Client: The target is the bacterial toxin RelE, and the starting design is a 94-residue helical minibinder. How does it sit?

Target: MKVEYHPSTVADLNAAISHYDRQRAGLGSLFRAEVYAVIDRVIEDPQLYAEVKGVRRALVKRFPYSVVYRLMPDERIRVLMIRHHKRHPEHGAQRS

Starting design: MKLSKKEQAIEAIAKIIKTKRKSQRLLKKGQSPEVEKKLKKIIKKAEKQEKKIQKEFTEEELEEVIYPSQELFLKLKDSKAFKILKKEIEKIVQ

Structure prediction before any mutation:
Amino acid sequence: MKVEYHPSTVADLNAAISHYDRQRAGLGSLFRAEVYAVIDRVIEDPQLYAEVKGVRRALVKRFPYSVVYRLMPDERIRVLMIRHHKRHPEHGAQRS
Amino acid sequence: MKLSKKEQAIEAIAKIIKTKRKSQRLLKKGQSPEVEKKLKKIIKKAEKQEKKIQKEFTEEELEEVIYPSQELFLKLKDSKAFKILKKEIEKIVQ
């Protein structure tokens, strides 16, 4: 199972990590760990969470973020964004 | 005590996720063809029910169902150490 990341996803992740580190030392590292734990769960069970409006959404535990991804026909997982739940729904909508 | 439509959907979807995960994990361990057929049928039925529930909500309402459903599902797996850390984070992010 291959995992691909939209180029903007790394920037989104780094921005969120910096935000949480400014709130409390070490919190950004915890956020990053939870994001990768979500990705690991998705790799183990790519179809676990339902597809809604063409994408699948997996909650990042204890943070108001989700990993937005698509399961590709050739068993690739494409991570489209790390989305803050209060951000406008159209943020990253052009990502494919 | 009567659960709201949204609360009922949250609980139902959390149970559906749990059922799918258990069934998918059993499939990955390898089963007889007869058991595999039954597990695939369980997954298909669960996905049908999940879609039926989702159709009862607008797009805006669905996030208010999906994420609490996943949170409820995930809480069944929390370790003691993680629960302690989880409480500390809630104080910061709230």

Consultant: All structures and outcomes here are computed predictions, not assay measurements. The binder's first helix lies against target Leu48 and Tyr49. Its third crosses the target's strands, with Tyr67 and Gln70 on target Leu59, while Glu59 and Glu63 form salt bridges with target Lys53 and Arg83. The fourth helix reaches toward target Leu30 and Phe63.

Client: Take F73R/L74I/I89F/V93M. Phe73 rests on target Leu48, Leu74 on target Arg41 and Lys61, and Ile89 on target Phe63. Val93 has no regular partner.

Consultant: This variant is predicted to destabilize the complex severely, leaving no reliable pose. Putting a charge against a leucine may contribute, but the edits cannot be separated. The starting design remains the parent sequence, which changes only when a variant beats it.

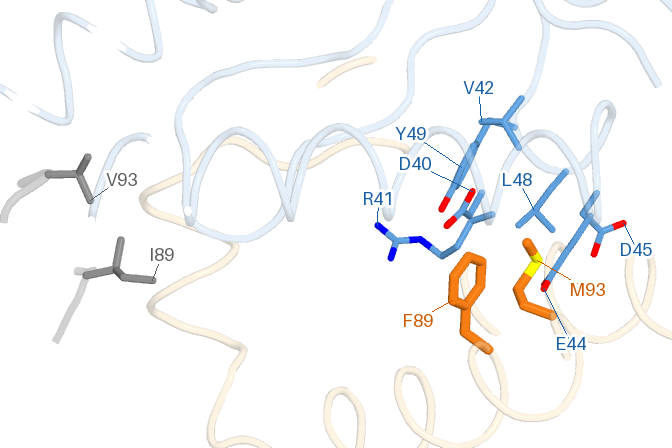
I89F and V93M overlaid on the earlier pose near target Arg41, Glu44 and Leu48, with old side chains gray, new ones orange and target residues blue. The close-ups each come from a single predicted structure, whose polar contacts are dashed; the text goes by what most predictions agree on, which may be fewer bonds.

Client: What about E64D? Glu64, on the third helix, makes no steady target contact.

Consultant: It is predicted to be tolerated, with essentially no change, and is not kept. Asp64 has no steady contact either, so shortening the acid probably matters little here.

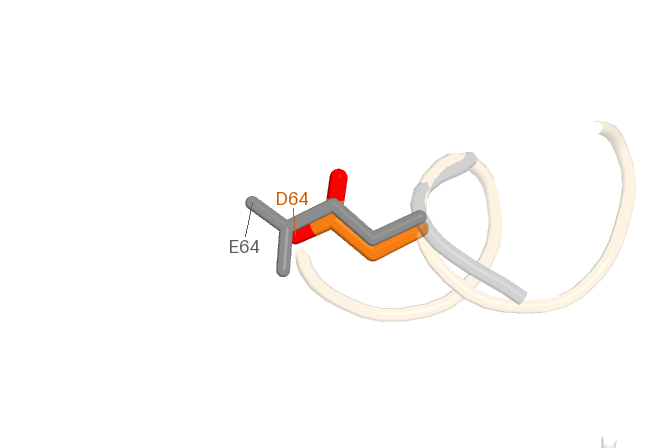
E64D, with no target residue close enough to draw.

Client: And E63W/I92Y? Glu63 pairs with target Arg83, and Ile92 leans on target Arg24 and Leu27.

Consultant: The modelled interface deteriorates sharply, and the binder's placement becomes uncertain. Tryptophan cannot form the salt bridge, and either ring might crowd its site.

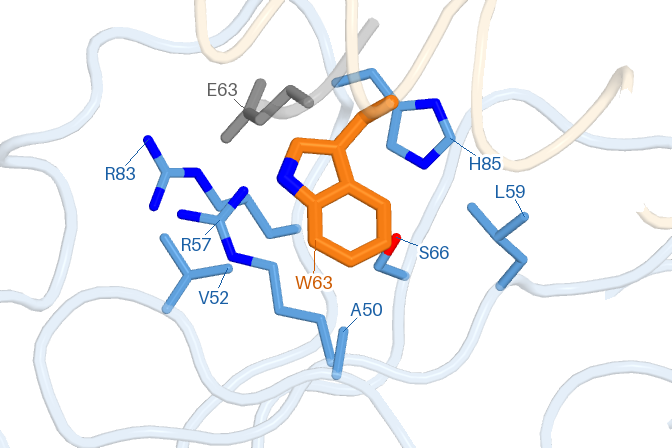
E63W among target Val52, Arg57, Arg83 and His85.

Client: Consider I17Q/E47K/L74Y/L85F. Ile17 sits on target Leu48 and Tyr49, and Glu47 grazes target Gln47. Leu74 meets target Arg41 and Lys61, and Leu85 target Leu30.

Consultant: It is far inferior by the score, without a dependable pose. Hydrophobic contacts change on several helices at once, so no single cause stands out.

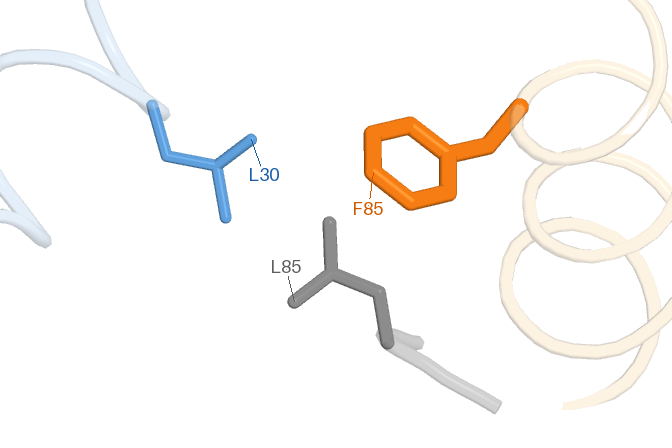
L85F overlaid on the earlier pose beside target Leu30.

Client: How does E59W/K86Y fare? Glu59 bridges to target Lys53, and binder Lys86 brushes target Arg62.

Consultant: It is predicted to be very damaging, and no convincing arrangement emerges. Losing the acid opposite the target's lysine is a plausible cause, though the tyrosine may share the blame.

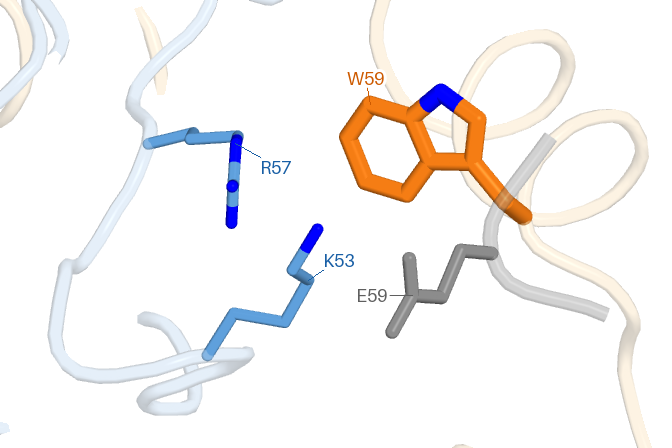
E59W overlaid on the earlier pose near target Lys53 and Arg57.

Client: E59M/Y67S also replaces that acid. Tyr67 lies against target Arg57, Leu59, Ser66 and His85, and hydrogen-bonds to the serine.

Consultant: The pair is predicted to destabilize the complex greatly, with the docking left unresolved. Methionine has no charge, and serine keeps a hydroxyl but probably cannot fill the ring's space.

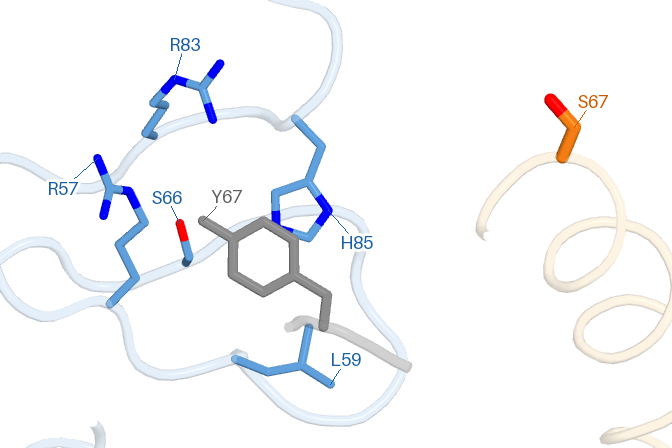
Y67S overlaid on the earlier pose among target Arg57, Leu59, Ser66 and His85.

Client: Then Y67N/E71A, changing the same tyrosine along with Glu71, which pairs with target Arg62?

Consultant: The modelled interface deteriorates badly, again without a trustworthy pose. Both small polar replacements suggest that the ring matters, although neither comes alone, and here a salt bridge goes too.

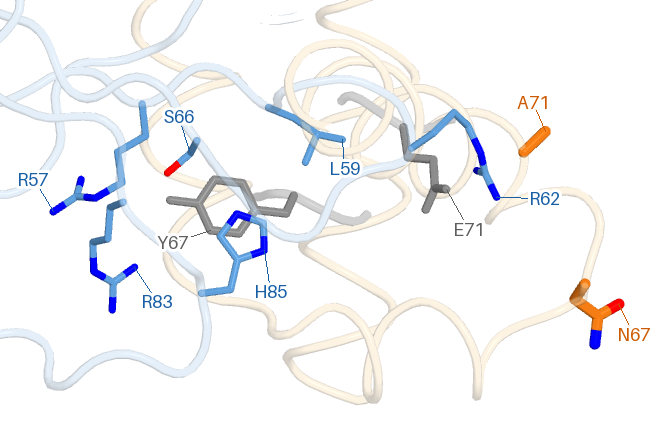
Y67N and E71A overlaid on the earlier pose near target Leu59, Arg62 and His85.

Client: What does Q24F do? Gln24, on the first helix, only skims target Asp45 and Gln47.

Consultant: It is predicted to be advantageous and becomes the parent sequence. Phe24 packs against target Gln47, probably because a broad, rigid ring covers this loop better than a flexible amide does. The gain comes even though binder Lys20 now sits near the like charge of target Arg56.

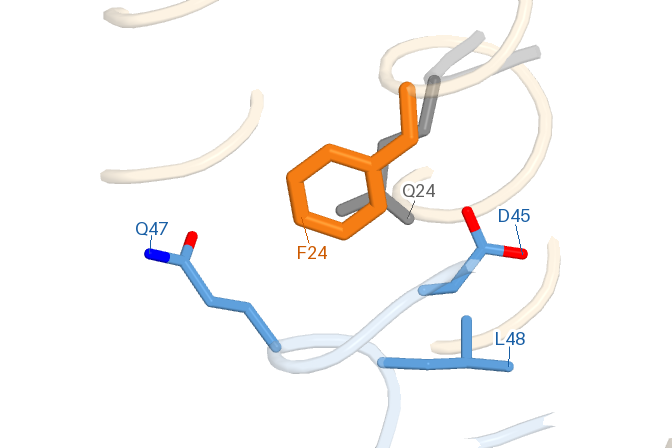
Q24F beside target Asp45, Gln47 and Leu48.

Client: And I66Y/F73M? Ile66 lightly touches target Val52, and Phe73 starts out on target Leu48.

Consultant: This variant is inferior by the score. Tyr66 reaches target Ala50, but Met73 only grazes target Tyr49, and the binder shifts. Its Lys20 and Tyr67 lose hydrogen bonds to target Gln47 and Ser66, so the new packing seems to cost more than it returns.

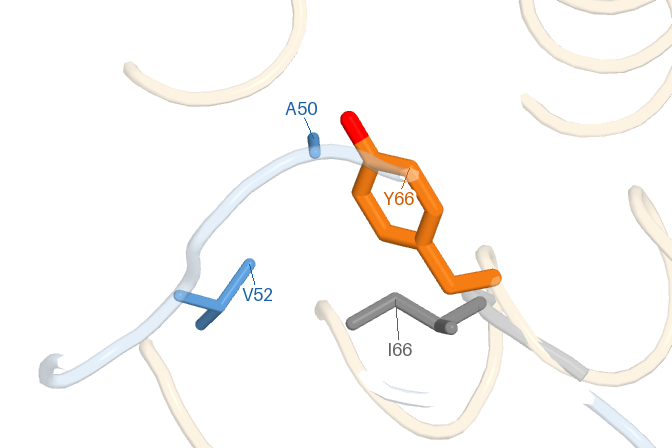
I66Y near target Ala50 and Val52.

Client: What about K6E alone? Lys6, early in the first helix, has no lasting target contact.

Consultant: It is predicted to be highly damaging to this parent sequence, and the binder finds no clear placement. The contacts do not explain why.

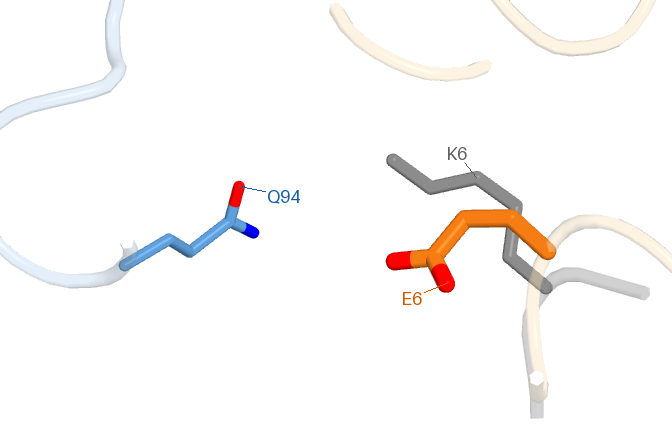
K6E overlaid on the earlier pose near target Gln94.

Client: Take K20S/E71V. Lys20 lies on target Leu48 and hydrogen-bonds to its backbone and that of target Gln47. Glu71 now just brushes target Leu59.

Consultant: The modelled interface deteriorates steeply, leaving the pose in doubt. Serine is probably too short to reach those backbone groups, and valine tends to suit helices poorly.

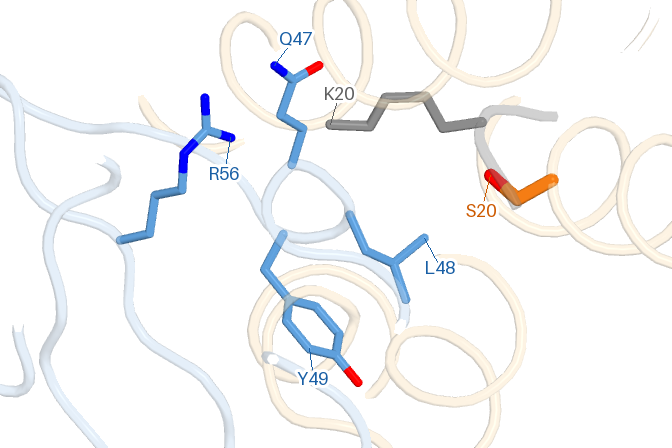
K20S overlaid on the earlier pose near target Gln47, Leu48, Tyr49 and Arg56.

Client: And Q70N/F82L? Gln70 packs against target Tyr49 and Leu59 and hydrogen-bonds to the backbone of target Arg57 and Leu59. Phe82 now rests on target Arg62.

Consultant: It is much inferior by the score, with no credible pose. Asparagine keeps the amide but is a carbon shorter, which may put the strand out of reach. The lost phenylalanine ring could also matter.

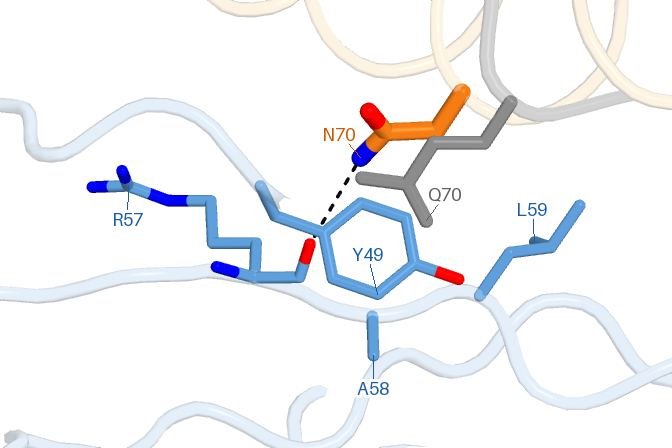
Q70N beside target Tyr49, Arg57, Ala58 and Leu59.

Client: E64D returns in E64D/P68E. Neither Glu64 nor Pro68 steadily touches the target.

Consultant: Together they are predicted to stabilize the complex, and both join the parent sequence. Asp64 grazes target His85, Glu68 has no steady partner, and binder Leu74 gains packing on target Leu59. Meanwhile binder Arg25 loses its bridge to target Glu44, and Tyr67 lets go of target Arg57 and Ser66. Since E64D was neutral earlier, removing a proline from the third helix may be what helps, though P68E never appears alone.

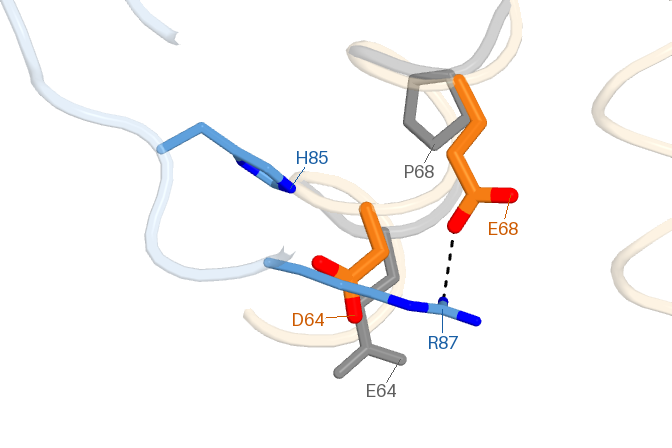
E64D and P68E near target His85 and Arg87, with the old binder overlaid on the new pose.

Client: What of K6E/I13F/I17H/E60D? Lys6 and Ile13 lack steady contacts, Ile17 sits on target Leu48 and Tyr49, and Glu60 pairs with target Lys86.

Consultant: The modelled interface improves, and the whole set is carried forward. Phe13 reaches target Ala50, His17 keeps the isoleucine's partners, and Asp60 lies against target Pro89. Binder Glu63 also packs onto target Arg83. Wider coverage of the target's loop may explain the gain. Glu6 still has no steady contact, so its earlier penalty apparently depends on context.

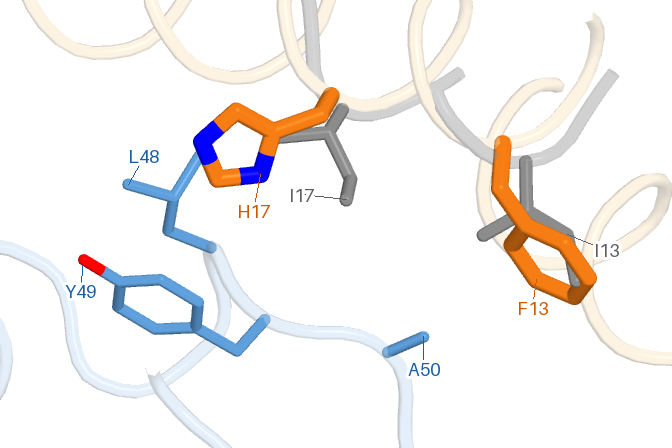
I17H and I13F against target Leu48, Tyr49 and Ala50.

Client: How about I66Q/E71K? Ile66 skims target Ala50 and Val52, while Glu71 now packs on target Leu59.

Consultant: It is predicted to be damaging. Lys71 stays on the leucine, Gln66 makes only glancing contacts, and binder Asp64 gains a hydrogen bond to target His85. However, Phe13 comes off target Ala50, which may outweigh that bond.

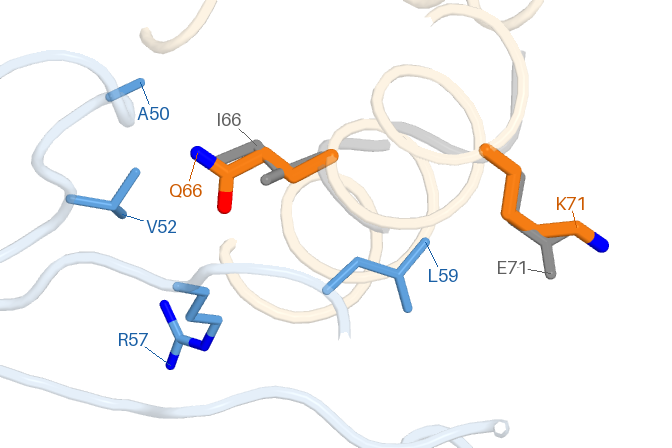
I66Q and E71K near target Ala50, Val52, Arg57 and Leu59.

Client: Consider H17L/F24N/E47K/E63M. His17 covers target Leu48 and Tyr49, and Phe24 covers target Asp45, Gln47 and Leu48. Glu47 grazes target Gln47, and Glu63 bridges to target Arg83.

Consultant: This variant is predicted to destabilize the complex. Leu17 keeps the same partners, and Lys47 hydrogen-bonds to target Gln47. But Asn24 retains only target Asp45, and Met63 trades the salt bridge for packing on target Val52 and Arg57. Phe13 also leaves target Ala50, and binder Lys28 parts from target Asp45. These losses probably exceed the gains, which include Arg25 pairing with target Glu44 again.

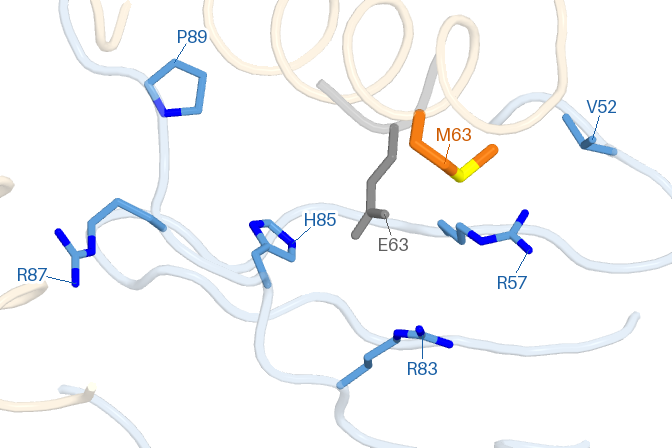
E63M among target Val52, Arg57, Arg83 and His85.

Client: And K18N/E71K? Lys18, on the first helix, has no regular target partner, and Glu71 rests on target Leu59.

Consultant: It is superior by the score and becomes the parent sequence. Asn18 makes no steady contact, Lys71 keeps the leucine contact, and binder Lys77 ends up near the like charge of target Lys61. None of that explains the gain. The different outcomes with E71K suggest that its companion edit matters.

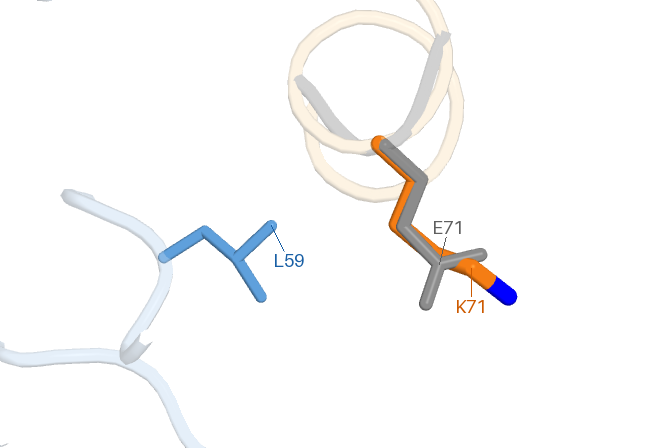
E71K against target Leu59.

Client: What about E59S/L62F? Glu59 still pairs with target Lys53, and Leu62 lightly touches target Val52.

Consultant: The modelled interface deteriorates heavily. Phe62 packs on target Val52 and Lys53, but Ser59 cannot keep the salt bridge, and the binder shifts. Despite new contacts, such as binder Arg21 pairing with target Asp45, Phe13, His17 and Lys20 lose their holds on target Ala50, Leu48 and Gln47, respectively. The missing acid or the added bulk may displace the first helix.

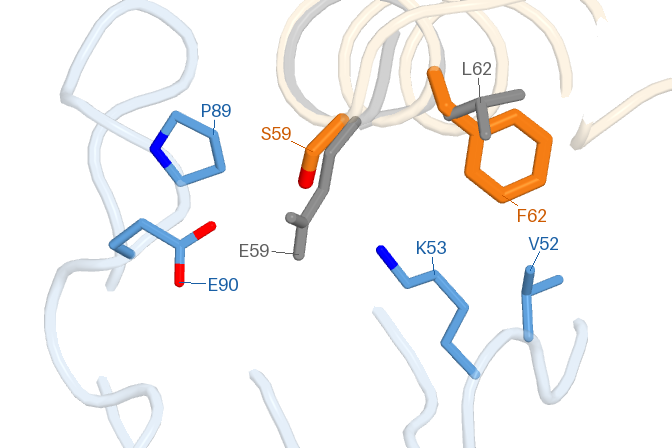
E59S and L62F near target Val52, Lys53, Pro89 and Glu90, with the old binder overlaid on the new pose.

Client: Which design comes out best overall?

Consultant: The one carrying K6E/I13F/I17H/K18N/Q24F/E60D/E64D/P68E/E71K. It is far superior to the start by the score, and its interface is predicted with confidence.

Final design: MKLSKEEQAIEAFAKIHNTKRKSFRLLKKGQSPEVEKKLKKIIKKAEKQEKKIQKEFTEDELEDVIYESQKLFLKLKDSKAFKILKKEIEKIVQ

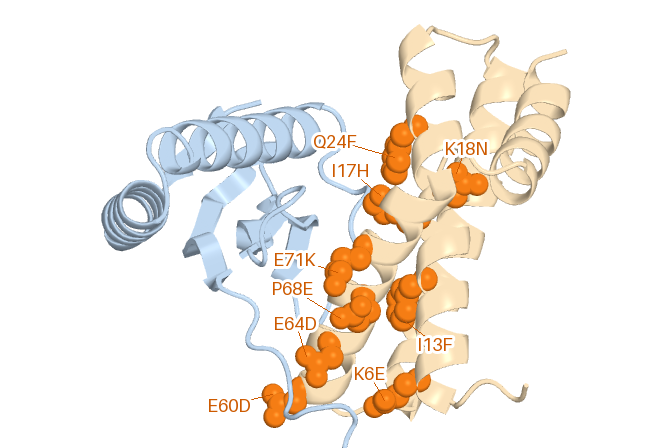
The whole final complex, with the target pale blue, the binder pale orange and the side chains that differ from the start as orange spheres.

Client: So what does RelE want from a binder?

Consultant: The predictions favor a first helix that covers the target's loop from Gln47 to Ala50, with rings at binder positions 13, 17 and 24 and a long Lys20 reaching the loop's backbone. Of those rings, only Phe24 shows a benefit on its own.

On the third helix, they favor a large aromatic side chain at 67 against target Leu59 and His85, and a full-length Gln70 bonding to the strand's backbone. They also favor acids at 59 and 63, facing target Lys53 and Arg83, and possibly no proline at 68.

Variants that shorten Lys20, Tyr67 or Gln70, remove either acid, or replace Ile66 or Phe73 all fare worse in the predictions, though always alongside other edits. Avoid buying a new contact at the price of pulling the first helix off its loop.